A binder at this site had to satisfy two kinds of chemistry at once: an exposed β-strand, whose backbone needed hydrogen-bonding partners, and an adjoining surface that mixed nonpolar, polar and charged side chains. The target was a DUF4232 domain-containing protein from Streptomyces antimycoticus, and the binder was a 64-residue minibinder. All structures and binding effects were predicted by computation, and none was measured.

Target sequence: MDYDGQQTARVVLKNTGTADCTMVGFPGLQLQTAHGDTWDLPRSHAKPKPVRLSEGERVGFDITLLASTHDDDRKFEPNQVVITPPNERRNLLLDWPYGGALLDQSGATHPGTYLGPVSAAE

Starting binder sequence: LFIQITLDLNGPYTIELIFYFKDKNGREIVLRFPIEAESQEELNRLMREAVAAARRAEREAQAQ

Structure prediction before any mutation:
Amino acid sequence: MDYDGQQTARVVLKNTGTADCTMVGFPGLQLQTAHGDTWDLPRSHAKPKPVRLSEGERVGFDITLLASTHDDDRKFEPNQVVITPPNERRNLLLDWPYGGALLDQSGATHPGTYLGPVSAAE
Amino acid sequence: LFIQITLDLNGPYTIELIFYFKDKNGREIVLRFPIEAESQEELNRLMREAVAAARRAEREAQAQ
């Protein structure tokens, strides 16, 4: 299913410690509204590859976003985001910096808003 | 307006926000906001301020 007008956001995770680590798979990413509604974004079908991170190295992942464009759309208005890096139990909570309303597809099988896997950041 | 977030895995309140947008002539403008906060509340506030500043800069760049 192809959606017109999707945008891509990028999150980069940097290892600033001295210990090596390895990440594989997808981050967890939950959008939250100001009213407490949540949407755990689905993963793309892309096949993840392991990424080893030495000191100073980075991994990244893309978030594909489908904005609401019509007044009668069901809308999800993110206020905050919780990011869980792969293989991590710690969550990172951030205000949602991108703004705007998304088309609310939280129950859809093939939504236009979804996560990519982690990959080496160039 | 496109936004990249760089997160420090070892310091959860240290990030860099990078905003990319174009002026009315199609030239790319890049704004960087390094943020080192000591609490979640301070991080959120500084992020909101950075986003507001970037949005204002984008509006002004496109109004010229």

In the starting model, the binder's first strand paired with the target strand running from Arg10 to Lys14, and the following loop reached target Thr16 and Gly17. A binder helix lay along target residues Leu93 to Tyr98. Each design was made from, and compared with, the best one so far, termed the incumbent.

The first design changed isoleucine 15 to alanine, and its predicted grip on the target was about as tight as before. Neither side chain, on the binder's second strand, made a lasting target contact. Elsewhere, hydrogen bonds were gained and some nonpolar contacts lost. The starting binder remained the incumbent.

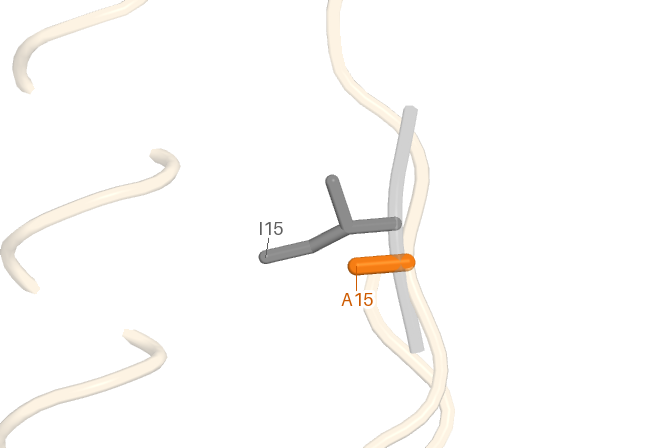
Isoleucine 15 to alanine, with the old side chain gray and the new one orange; target residues, blue in close-ups, were too distant to draw. Each close-up shows one of several predicted models, with close polar atoms joined by dashes; the description keeps to bonds found in a majority of the models.

With glycine 11 changed to aspartate, affinity was estimated to be higher than the incumbent's. This loop position had no persistent target contact in either form, so the contacts did not explain the gain. Replacing a flexible glycine may have steadied the loop. The mutation was carried forward.

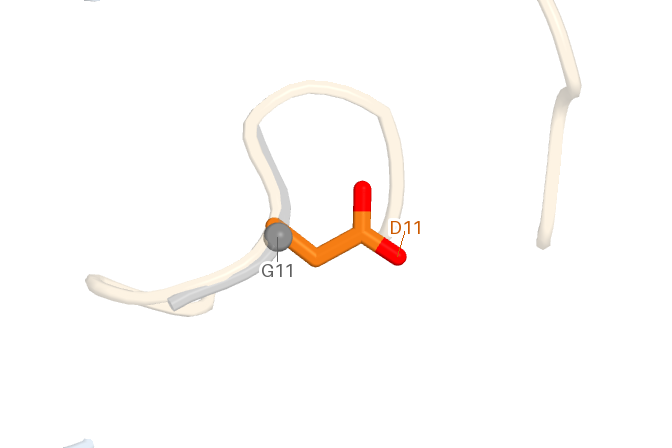
Glycine 11 to aspartate, with no target residue near enough to draw.

As a result of changing asparagine 10 to alanine, predicted affinity decreased. The loop asparagine had rested against target Thr16 and hydrogen-bonded to it, as well as to the backbone of target Thr16 and Gly17. Alanine, which lacks a side-chain amide, only grazed the threonine, and the missing bonds probably accounted for the loss.

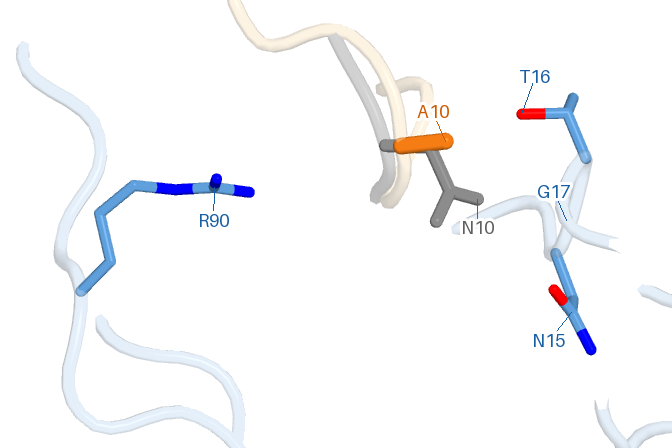
Asparagine 10 to alanine, beside target Asn15, Thr16, Gly17 and Arg90.

The next design combined phenylalanine 2 to tyrosine, glutamine 4 to valine and leucine 7 to glutamate, all in the first strand, and its modelled grip was looser. Tyrosine preserved the contact with target Thr8, while valine kept target Arg10 but lost target Val12. Glutamate maintained the strand pairing but gave up leucine's contacts with target Val11 and Leu94. A charge among nonpolar residues was a plausible cause, although this design did not separate the mutations.

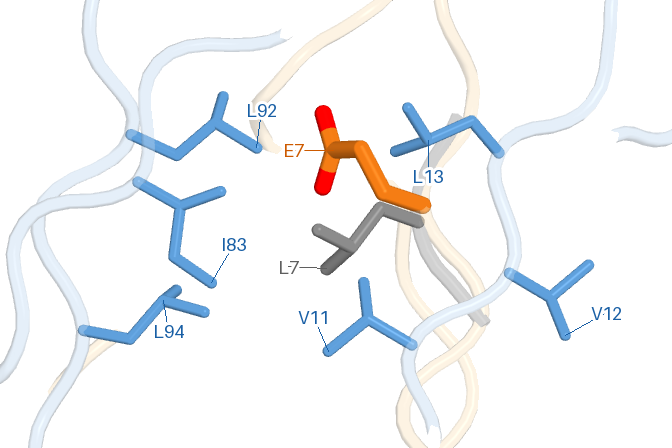
Leucine 7 to glutamate, among target Val11, Val12, Leu13, Ile83, Leu92 and Leu94.

For aspartate 8 to phenylalanine, estimated affinity was lower than that of the incumbent. At the end of the first strand, aspartate had hydrogen-bonded to target Thr16. The ring lay against target Lys14 and Thr16 but could not supply that bond, and binder Asn10 also lost its side-chain bonds to the threonine. Added bulk apparently did not repay the disruption of this polar network.

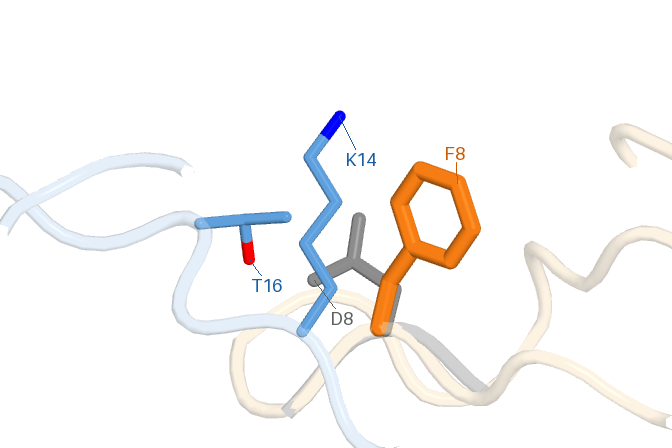
Aspartate 8 to phenylalanine, with target Lys14 and Thr16.

Changing asparagine 10 to glycine reduced the computed affinity. Glycine offered a backbone hydrogen bond to target Thr16 in place of the amide's bonds to target Thr16 and Gly17. As with alanine, the result suggested that the loop needed the side chain itself.

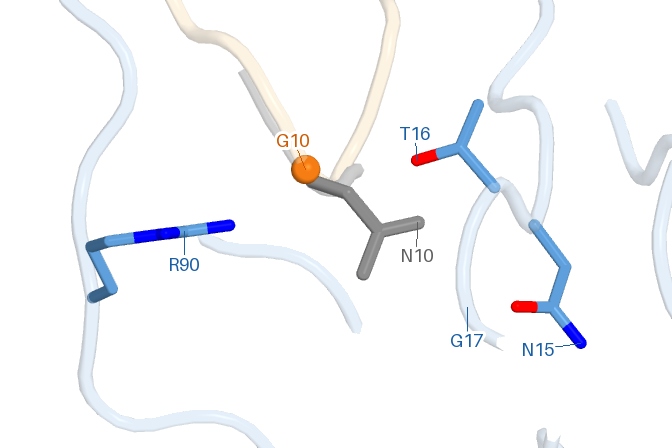
Asparagine 10 to glycine, near target Asn15, Thr16, Gly17 and Arg90.

A design carrying asparagine 10 to lysine, isoleucine 15 to valine and arginine 48 to glutamate was predicted to hold the target more loosely. Lysine touched target Gly17 without making asparagine's hydrogen bonds. Valine scarcely reached target Leu94, which isoleucine contacted in the incumbent. On the helix, a salt bridge to target Asp95 gave way to neighbouring negative charges. Any of these could have contributed.

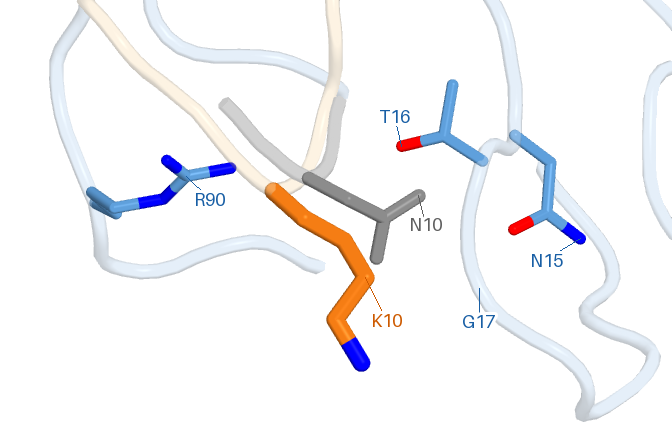
Asparagine 10 to lysine, with target Asn15, Thr16, Gly17 and Arg90.

The isoleucine 5 to valine design had an estimated affinity close to the incumbent's and was not adopted. The shorter side chain lost contact with target Leu94 and Pro97, but the backbone bonds to target Arg10 and Val12 persisted. This strand position appeared to contribute mainly through its backbone.

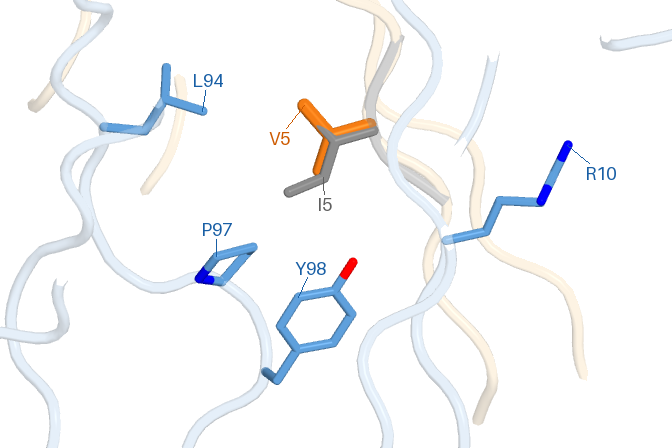
Isoleucine 5 to valine, with target Arg10, Leu94, Pro97 and Tyr98.

On changing leucine 1 to methionine, predicted affinity increased. Neither residue at the binder's amino terminus engaged the target consistently, and the contacts offered no explanation. This design, which also carried Asp11, became the incumbent.

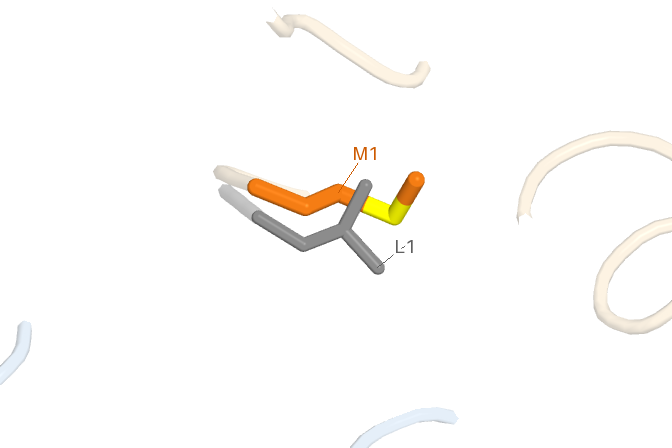
Leucine 1 to methionine, with no target residue close enough to show.

With methionine 47 changed to lysine, the modelled grip was far looser. Methionine had extended from the helix onto target Leu94, whereas lysine met target Leu92 and hydrogen-bonded to the backbone of target Leu93. Binder Gln40 lost its own bond to that backbone, and binder Ile5 traded target Leu94 and Pro97 for target Val11. The charged group seemed to unsettle the nonpolar junction of helix, strand and target.

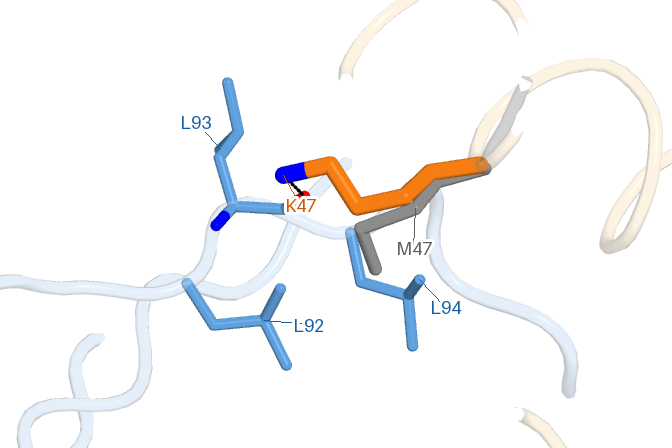
Methionine 47 to lysine, with the old binder superimposed on the new pose, beside target Leu92, Leu93 and Leu94.

Affinity after changing glutamine 4 to glutamate was estimated to be near that of the incumbent, which was retained. The two similarly shaped side chains both lay against target Arg10 and Val12. The added negative charge formed no salt bridge with the arginine and brought no evident benefit.

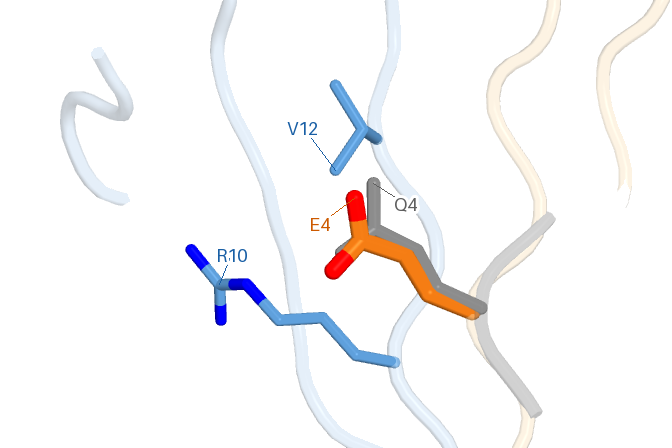
Glutamine 4 to glutamate, with target Arg10 and Val12.

When asparagine 10 to glycine was repeated on the incumbent bearing Met1, predicted affinity again decreased. A backbone bond to target Thr16 once more replaced the side-chain bonds to target Thr16 and Gly17, supporting the earlier interpretation.

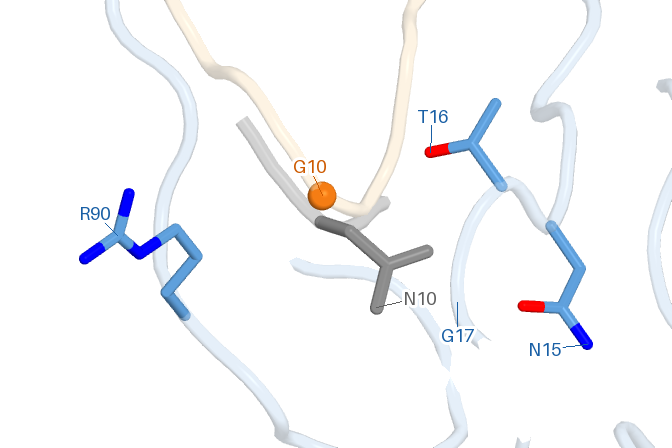
Asparagine 10 to glycine, alongside target Asn15, Thr16, Gly17 and Arg90.

The methionine 47 to phenylalanine design was expected to grip less tightly than the incumbent. The ring kept the contact with target Leu94 and reached target Asp95 and Pro97, and further contacts appeared elsewhere, but binder Ile5 lost touch with that proline. A rigid ring may have fitted this space less well than flexible methionine, despite touching more of the target.

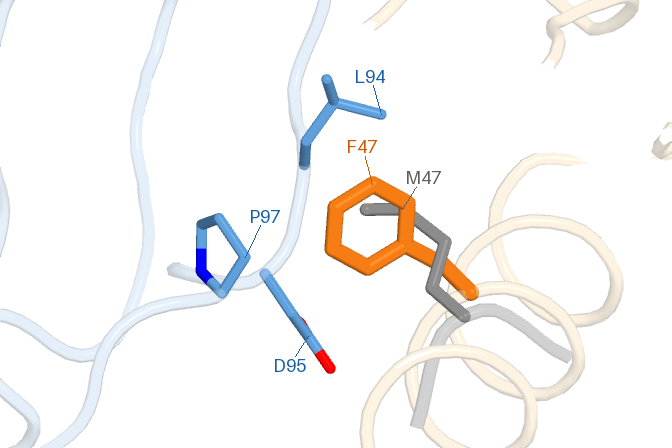
Methionine 47 to phenylalanine, with target Leu94, Asp95 and Pro97.

Together, isoleucine 5 to valine, isoleucine 15 to alanine and isoleucine 18 to threonine gave an estimated affinity above the incumbent's, and all were carried forward. Valine kept the strand pairing and exchanged target Leu94 and Pro97 for target Tyr98, while binder Met47 gained contact with the proline. Alanine no longer reached target Leu94, and position 18, also on the second strand, had no stable target contact before or after. The first two mutations had each been roughly neutral in earlier backgrounds and the third was never tested alone, so none could be credited individually.

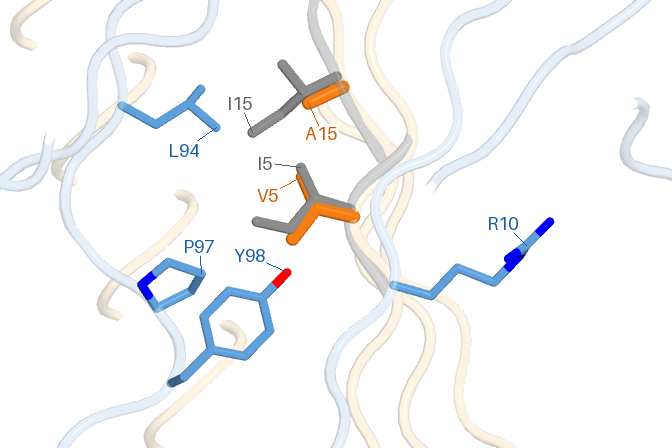
Isoleucine 5 to valine and isoleucine 15 to alanine, with target Arg10, Leu94, Pro97 and Tyr98.

As a result of leucine 7 to glutamate, now made alone, computed affinity fell sharply. The backbone bonds to target Val12 and Lys14 survived, but the contacts with target Leu13, Leu92 and Leu94 disappeared, and the carboxylate sat near target Glu88. Lost hydrophobic burial and charge repulsion probably acted together.

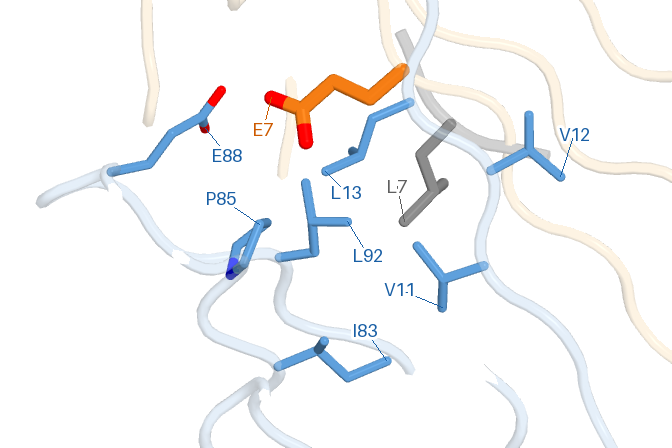
Leucine 7 to glutamate, among target Val11, Val12, Leu13, Ile83, Pro85, Glu88 and Leu92.

Changing glutamine 4 to tyrosine left the predicted grip much looser. Tyrosine stayed against target Arg10 but lost target Val12, as valine had at this position, whereas the tolerated glutamate had kept both. That pattern suggested a role for the Val12 contact, though it did not fully explain so large an effect.

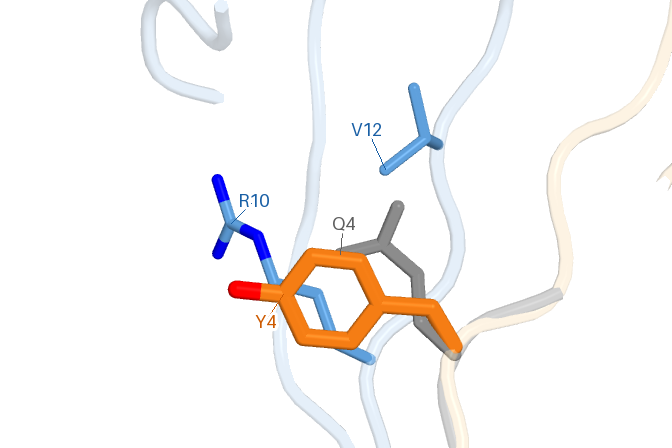
Glutamine 4 to tyrosine, with target Arg10 and Val12.

The best design overall carried leucine 1 to methionine, isoleucine 5 to valine, glycine 11 to aspartate, isoleucine 15 to alanine and isoleucine 18 to threonine. It was predicted to bind far better than the starting binder, and its interface was modelled with confidence.

Final binder sequence: MFIQVTLDLNDPYTAELTFYFKDKNGREIVLRFPIEAESQEELNRLMREAVAAARRAEREAQAQ

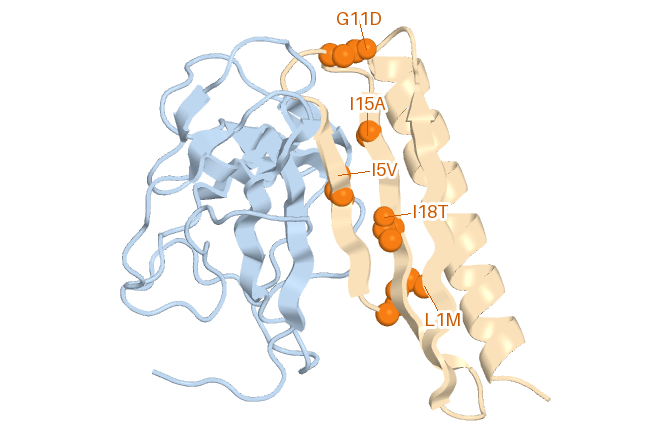
The final complex, with the target pale blue, the binder pale orange and the side chains that differ from the start as orange spheres.

Overall, the predictions favored a binder whose backbone at positions 3, 5, 7 and 9 paired with target Arg10, Val12 and Lys14. The gains came from positions 1 and 11, which lacked lasting target contacts, and from jointly shrinking positions 5, 15 and 18. The clearest side-chain preferences were for leucine at 7 against target Leu13, Leu92 and Leu94, flexible nonpolar methionine at 47 over target Leu94 and Pro97, and the short hydrogen-bonding residues Asp8 and Asn10 at the target's Thr16–Gly17 loop. Position 4 suited glutamine or glutamate, spanning target Arg10 and Val12. The nonpolar contacts of binder Leu9 and the salt bridge from binder Arg48 to target Asp95 remained in the best design, although neither was tested in isolation. The predictions most strongly disfavored glutamate at 7, lysine at 47 and tyrosine at 4, and they also argued against phenylalanine at 8 or 47 and against removing the amide at 10.